# Side-chain swaps in a nanobody against an archaeal cofactor biosynthesis protein

The target was a dinitrogenase iron-molybdenum cofactor biosynthesis domain-containing protein from Candidatus Methanofastidiosa, and the binder was a 118-residue nanobody. None of these nanobodies was made or assayed, so every structure and binding effect is a prediction.

Target sequence: MKVAIPTGFIGGLEDEIFPHFGKAPTFTLVDIKDNMVKSTEIIKNSGEHFGGLLTPSDILLEKNIQALICLGAGPRALEKLRSQKVEIYITIQGLAKEALEYFIQGRLHKMSNEEACKDHMH

Starting nanobody: EVQLVESGGGLVQPGGSLRLSCTASGMISDDYYVGWYRQAPGNQRELAATIDSDGDTYYADSVKGRFTISRDKNTVYLQMNSLKPEDTAVYYCHLLNFTLTYIGKSYWGQGTQVTVSS

A model of the two together, with the target as the first chain:
């Protein structure tokens, strides 16, 4: 199972979760098998600043991500990811590794369609 | 195969200034983030400032308006003005160097001590 976490300028599981998914400097991609971390990879969020026209959601979809762990995201990004069957999980501020541990334990809140619409407010 | 060497730390009075330098050796791609992190005794490491390969900068709220990050060739500078005792920390240079496939590789310097003594 491939999971994405928006991270800061260091990246990786020892970095903090970046608050806004679309503005994160990096994504930390985690390959989970049998409830264990198999590998991690740090990728650049290459949005419109990367010389291409790929959105952050396009980058994640190209990486075949099955889940996103985040503090929140814009409604368009959420809609695009969910339309491609990517599950969105909401966590609190902290280290990427802590949120990943809660995800593996099944303790993170999975965002519903109604919550996604609500997140576009303010 | 990238090495980062920091310099410019030292002891300074409150309200003073220091300029940190970080010089990179080895192969650096056209695509990177580089910046300064700091860690005081008993505290977690925190971001101070970053600059990317396009020259775009990012600052922690605690240093905005006082610190300026800049780059010239293989050297990154942190100009620290209006220094306060809470700025006392070891300052580390960090490089995240991206491959052509956008995979990042991380490099850290050894750290340089900044002490702001009242």
């Amino acid at each position: 199972m491939k999971v994405a976490i928006p991270t800061g300028f260091i990246g990786g599981l020892e970095d903090e979760i970046f608050p806004h998914f679309g503005k994160a400097p990096t994504f930390t991609l985690v390959d989970i098998k049998d409830n264990m971390v198999k590998s991690t990879e740090i990728i650049k969020n290459s949005g419109e600043h990367f010389g291409g026209l790929l959105t952050p959601s396009d980058i994640l979809l190209e990486k075949n991500i099955q889940a996103l762990i985040c503090l929140g995201a814009g409604p368009r990004a959420l809609e695009k990811l969910r339309s491609q069957k990517v599950e969105i999980y909401i966590t609190i501020q902290g280290l990427a590794k802590e949120a990943l541990e809660y995800f593996i334990q099944g303790r993170l809140h999975k965002m519903s369609n109604e919550e996604a619409c609500k997140d576009h407010m303010h | 195969e990238v090495q980062l060497v920091e310099s410019g730390g030292g002891l300074v009075q409150p309200g003073g200034s220091l300029r940190l330098s970080c010089t990179a050796s080895g192969m650096i791609s056209d695509d990177y983030y580089v910046g300064w992190y700091r860690q005081a005794p008993g505290n977690q490491r925190e971001l101070a400032a970053t600059i990317d390969s396009d020259g775009d900068t990012y600052y922690a709220d605690s240093v905005k308006g006082r610190f300026t990050i800049s780059r010239d060739k293989n050297t990154v500078y942190l100009q620290m003005n209006s220094l306060k005792p809470e700025d006392t920390a070891v300052y580390y240079c960090h490089l995240l160097n991206f491959t052509l496939t956008y995979i990042g590789k991380s490099y850290w310097g050894q750290g340089t001590q900044v002490t702001v003594s009242s």

Residues are numbered sequentially along each chain, not by an antibody scheme.

The starting design lay across two neighboring patches. On a target loop, F9 met binder Y33, L47, T50 and Y58, while I10 met binder Y37, H94 and W108. Along the target strand from E41 to K44, the nanobody's CDR3 packed side chains and formed backbone hydrogen bonds, and D31 of CDR1 made a salt bridge with target K44. Each variant was built from, and compared with, the parent sequence, meaning the best design up to that point.

## 1. F98Y

Binder F98, in CDR3, packed against target T26 and K44. Swapping it for tyrosine was predicted to destabilize the complex greatly. The variant could not be placed on the target with confidence. Tyrosine adds only a hydroxyl, so the site may lack room or a partner for a polar tip.

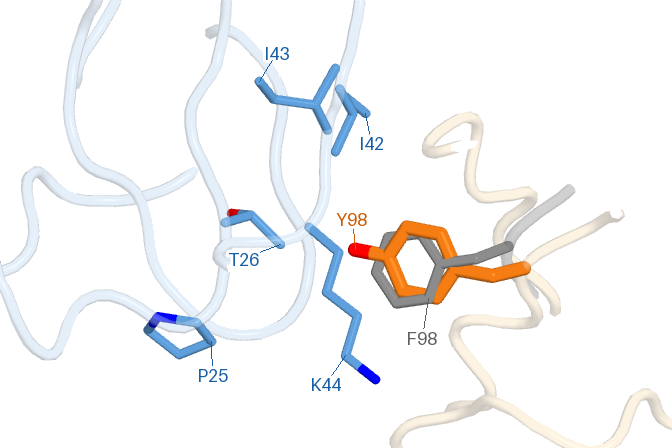
F98Y beside target P25, T26, I42, I43 and K44, with the old side chain gray, the new one orange and target residues blue. These views use one predicted model apiece and draw its polar contacts as dashes; the text follows the consensus of the predictions, so the two can differ.

## 2. Y102F and G104D

Both swaps fell in CDR3. Y102 had packed against target K44 and F50 and shared a backbone hydrogen bond with K44, while G104 had a similar bond with target I42. Predicted binding was weaker. Neither new residue held a steady contact, and binder I103 lost target E41, although F98 gained target I43. The loop seems to have peeled away from the strand, but either swap could have been responsible.

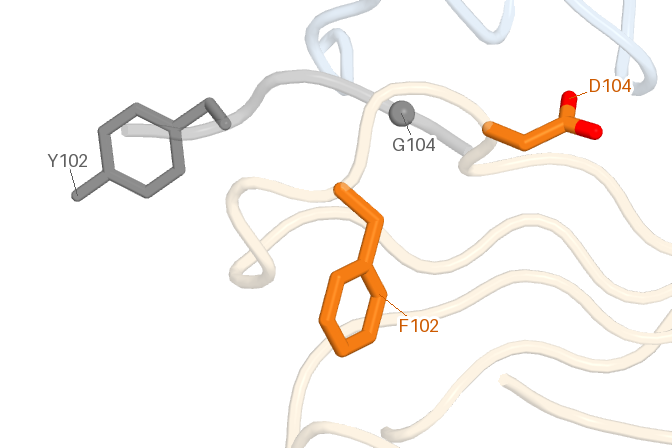
Y102F and G104D, with the old binder laid onto the new pose and no target residue near enough to draw.

## 3. F98D and Y102L

This variant replaced two CDR3 rings, F98 against target T26 and K44, and Y102 against target K44 and F50. The calculation strongly disfavored it. No reliable pose emerged. Putting a charged aspartate into a packing position is a plausible cause, though the leucine's share is unknown.

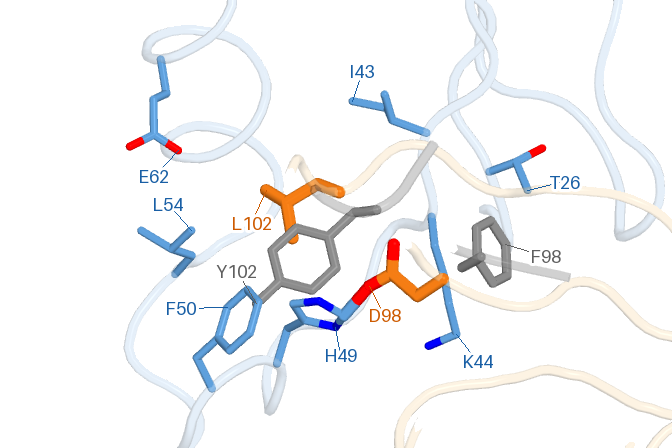
F98D and Y102L with target T26, I43, K44, H49, F50, L54 and E62.

## 4. D31G

Binder D31 lay against target K44 and paired with its positive charge. The swap to glycine was predicted to be harmful. Position 31 lost steady contact, binder L96 lost target I42, and Y102 lost its backbone bond to target K44. Binder F98 shifted from target T26 toward I42 and I43. The salt bridge probably supplied attraction and also helped position the lysine for its other partners.

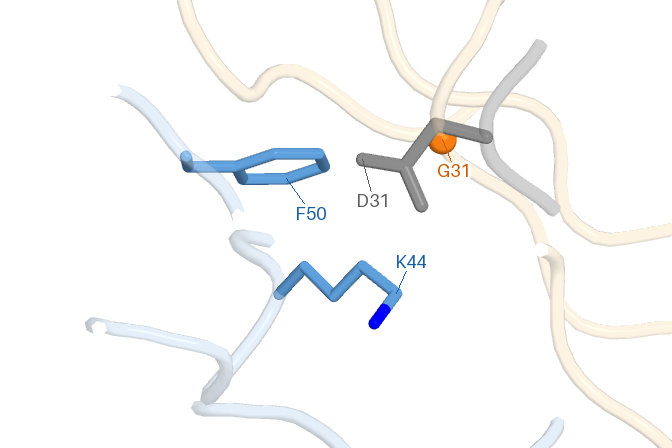
D31G near target K44 and F50.

## 5. Y33F and V34I

In CDR1, Y33 packed against target F9, P25, T26 and K44 and hydrogen-bonded to the P25 backbone, while V34 had no steady target contact. Swapping both left predicted binding about the same. F33 kept only target F9 and P25, and I34 stayed out of the interface. This suggested that the ring mattered more than its hydroxyl.

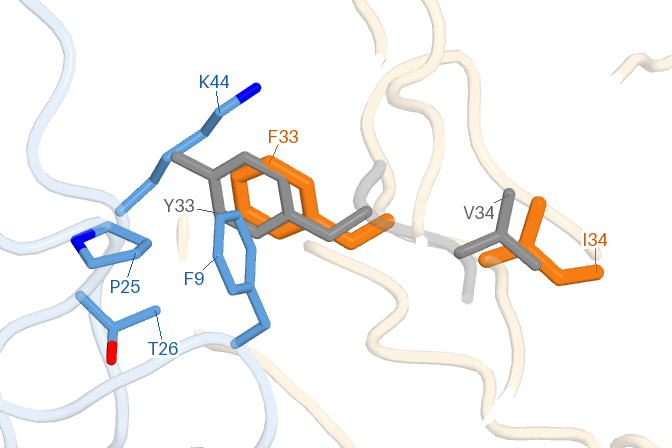
Y33F and V34I with target F9, P25, T26 and K44.

## 6. Y33I

Here isoleucine replaced the same tyrosine, which spanned target F9, P25, T26 and K44. Predicted binding became much weaker. I33 reached only target F9. Binder F98 traded target T26 for I43, and Y102 lost its backbone bond to target K44, although S53 gained a hydrogen bond to that lysine. Being hydrophobic was apparently not enough: a short, branched side chain cannot cover the surface that a flat ring does.

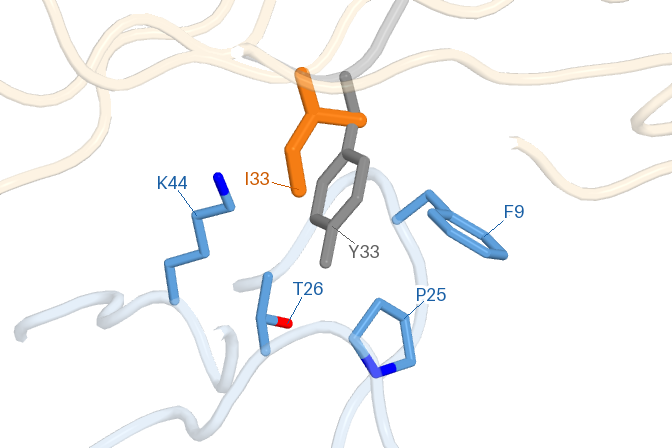
Y33I with target F9, P25, T26 and K44.

## 7. T50A and F98L

Binder T50, in CDR2, touched target F9, and F98 rested on target T26 and K44. Together, these swaps were predicted to be very harmful. A50 still touched F9, and L98 packed against target I42 and K44. However, CDR3 lost both backbone bonds to the strand, along with the contact between binder I103 and target E41. Leucine may have supported the loop poorly, but its effect was not separated from the alanine's.

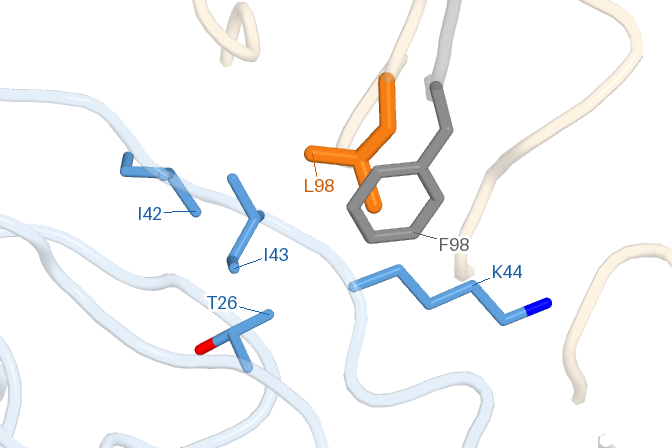
F98L with target T26, I42, I43 and K44.

## 8. Y102G

This swap removed the side chain of binder Y102, a residue that packed against target K44 and F50 and bonded to the K44 backbone. It was predicted to stabilize the complex, and the variant became the parent sequence. G102 only grazed target I42, I43 and K44, while binder F98 moved from target T26 to I43. These contacts do not readily explain the gain. Glycine allows backbone angles that other residues resist, so it may have let CDR3 settle with less strain.

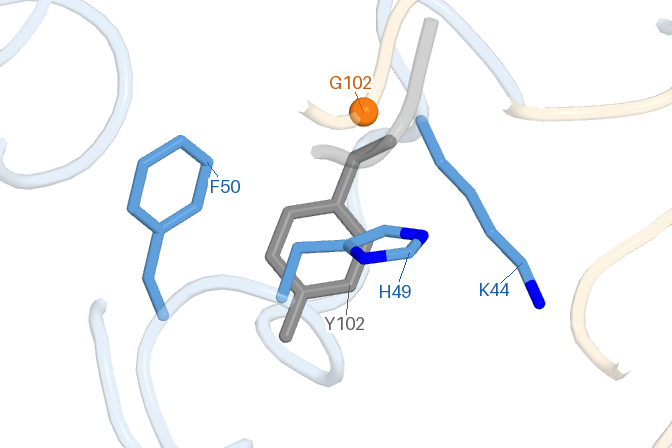
Y102G with target K44, H49 and F50.

## 9. D30E and Y33F

With G102 in place, two CDR1 residues were swapped. D30 had no steady target contact, and Y33 still packed against target F9, P25, T26 and K44, with its bond to the P25 backbone. The pair was predicted to be harmless but no help, and was not kept. E30 made no lasting contact, while F33 retained target F9, P25 and K44. Once more the hydroxyl looked dispensable.

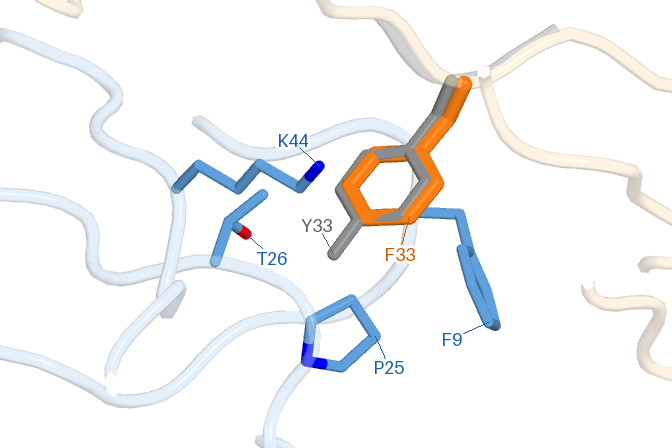
Y33F with target F9, P25, T26 and K44.

## 10. T50D and S53Y

In CDR2, T50 packed against target F9, and S53 just brushed target K44. This combination was heavily disfavored by the calculation. D50 remained against F9, and Y53 found no steady partner. Pressing a carboxylate onto a nonpolar ring costs it water without supplying a countercharge, which may explain the loss, though the bulky tyrosine could also have contributed.

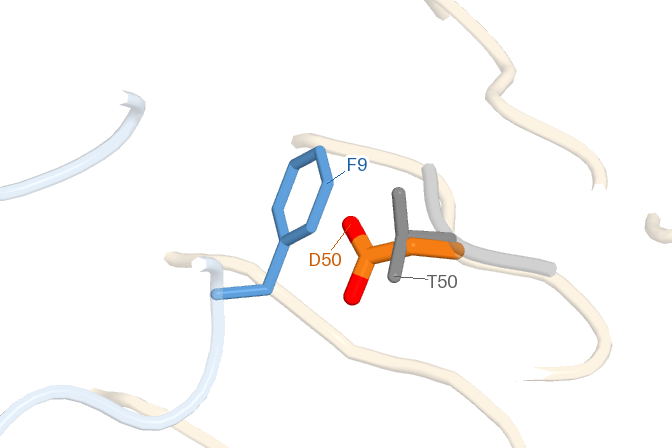
T50D beside target F9.

## 11. F98T

In the parent sequence, binder F98 now lay across target I42, I43 and K44. With threonine there, predicted binding was weaker. T98 touched only K44, and binder Y33 lost target T26. The small side chain probably left the two target isoleucines less well covered.

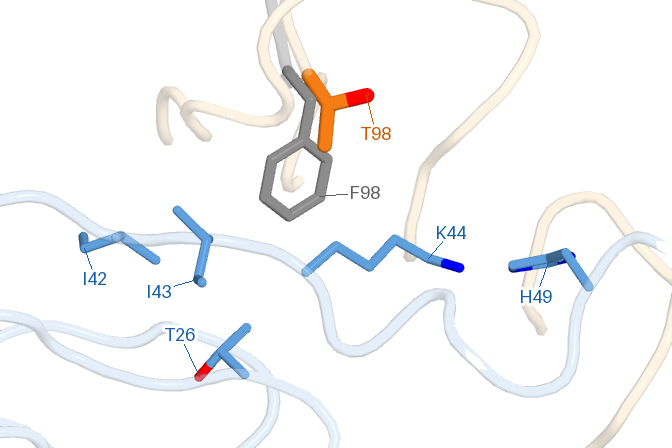
F98T with target T26, I42, I43, K44 and H49.

## 12. Y33F and S106N

Binder Y33 contacted target F9, P25, T26 and K44, including the bond to P25, while S106 in CDR3 made only glancing contact with target I10. The calculation favored this variant, which became the parent sequence with both swaps and G102. F33 kept target F9, P25 and K44. N106 packed against target I10 and hydrogen-bonded to its backbone, as a longer amide can. Since Y33F had appeared in two neutral variants, asparagine was the likelier source of the gain, though it was never tried alone.

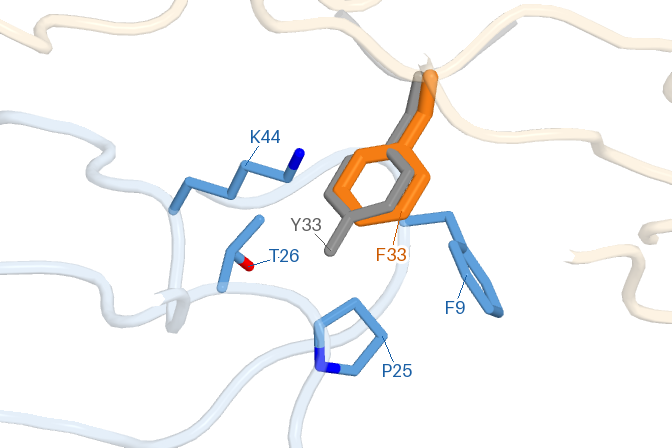
Y33F with target F9, P25, T26 and K44.

## 13. Y32E and L96M

Binder Y32, in CDR1, scarcely reached target K44, and L96, in CDR3, packed against target I42. These swaps were predicted to destabilize the complex. E32 formed no steady contact, while M96 reached target I10 and I42, and binder G102 gained a backbone bond to target K44. However, binder F33 lost K44, and F98 left target I42 and I43 for T26. Displacing those rings may have outweighed the gains, whichever swap caused it.

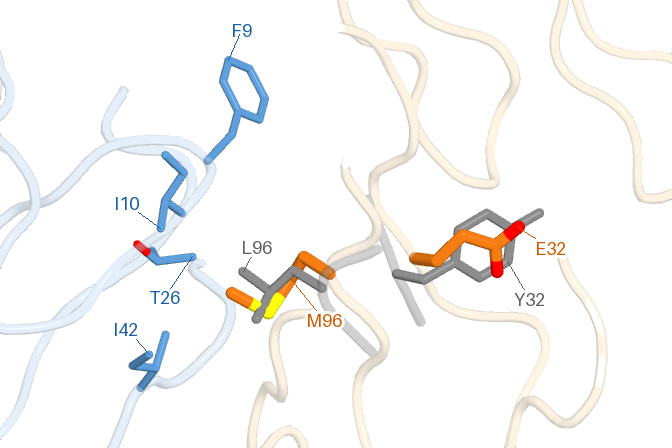
L96M and Y32E with target F9, I10, T26 and I42.

## 14. N106F

Binder N106 packed against target I10 and bonded to its backbone. Phenylalanine in its place was predicted to be harmful. F106 packed against target I42 instead, which binder F98 no longer touched, and Y37 picked up a bond to the target I10 backbone. The ring could not make the amide's hydrogen bond and may have competed with F98 for space.

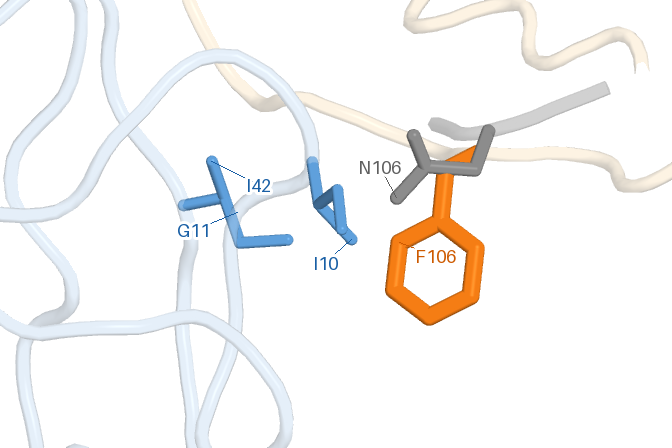
N106F with target I10, G11 and I42.

## 15. F33I and G104N

Binder F33 covered target F9, P25 and K44, and G104 paired its backbone with that of target I42. Predicted binding was far weaker after the swaps. I33 again reached only F9, while N104 packed against I42 and bonded to its backbone. Binder D52 and D54 gained salt bridges to target K44, but I103 lost target E41 and N106 lost its packing on target I10. Given variant 6, losing the ring probably accounted for much of the damage.

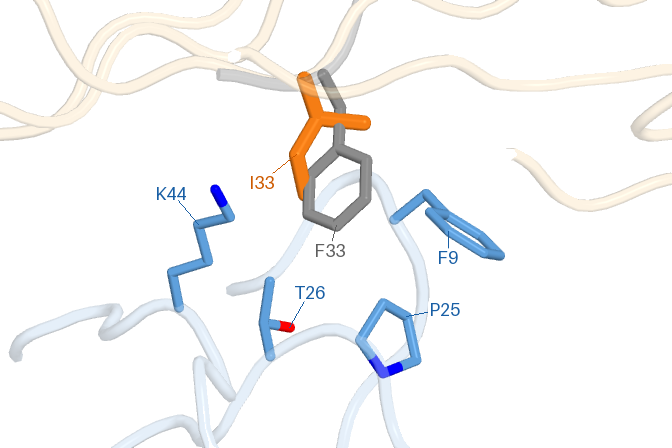
F33I with target F9, P25, T26 and K44.

## 16. Y32H and N106H

Histidine replaced both Y32, at the fringe of target K44, and N106, which packed against and bonded to target I10. The calculation judged this variant much less favorable. H32 had no steady contact, yet H106 kept both interactions with I10 and added target I42. The contacts leave the result unexplained, and neither swap can be singled out.

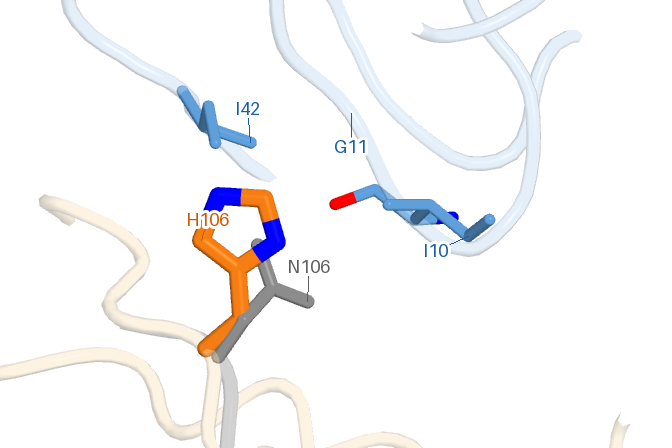
N106H with target I10, G11 and I42.

## 17. H94L

Binder H94, at the base of CDR3, packed against target I10. The swap to leucine was disfavored by the calculation. L94 still touched I10, but binder N106 no longer packed there. The flat histidine may have fitted among its neighbors better than a branched side chain did.

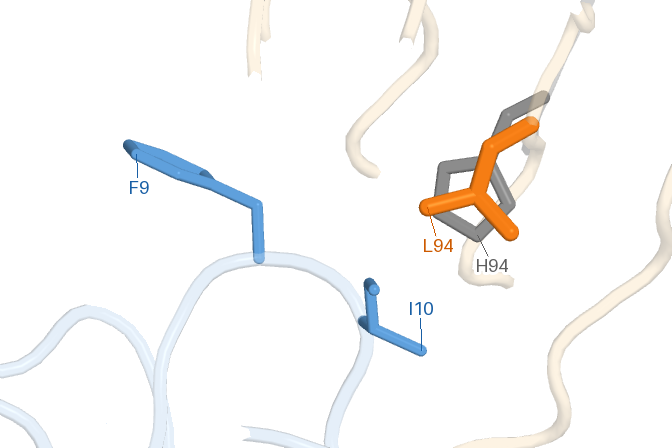
H94L with target F9 and I10.

## The final design and what the target wants

The best design was variant 12, carrying Y33F, Y102G and S106N. Its predicted binding was far stronger than that of the start, and its interface was modelled with confidence.

Final nanobody: EVQLVESGGGLVQPGGSLRLSCTASGMISDDYFVGWYRQAPGNQRELAATIDSDGDTYYADSVKGRFTISRDKNTVYLQMNSLKPEDTAVYYCHLLNFTLTGIGKNYWGQGTQVTVSS

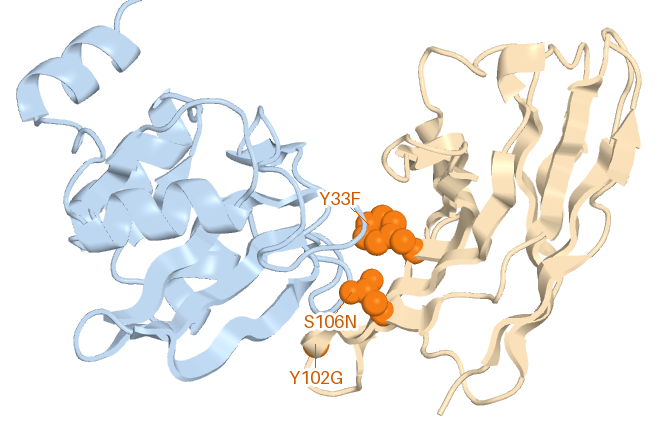
The whole final complex, with the target pale blue, the binder pale orange and side chains that differ from the start as orange spheres.

Around target F9 and P25, the predictions favor an aromatic ring at binder position 33, either phenylalanine or tyrosine, with L47, T50 and Y58 completing the cover of F9. Around target I10, they favor keeping binder H94 and N106 alongside Y37 and W108, combining close packing with a hydrogen bond to the target backbone.

Along the target strand, they favor phenylalanine at binder position 98, across I42, I43 and K44, and glycine at 102. Binder L96, I103 and the backbone bond from G104 completed that edge. Target K44 is best served, in these models, by an acidic partner at binder position 31. In the final complex, D31 also bonded to target H49, and S53 to K44. Binder D54 sat near the like-charged target E48, a possible liability that no variant probed.

The predictions argue against isoleucine at 33, tyrosine or threonine at 98, glycine at 31, leucine at 94 and phenylalanine at 106. Less certainly, since they came in paired swaps, they discourage acids at 50 and 98 and side chains at 104. Added contacts did not guarantee stronger predicted binding, so each swap is best judged together with what its neighbors lose.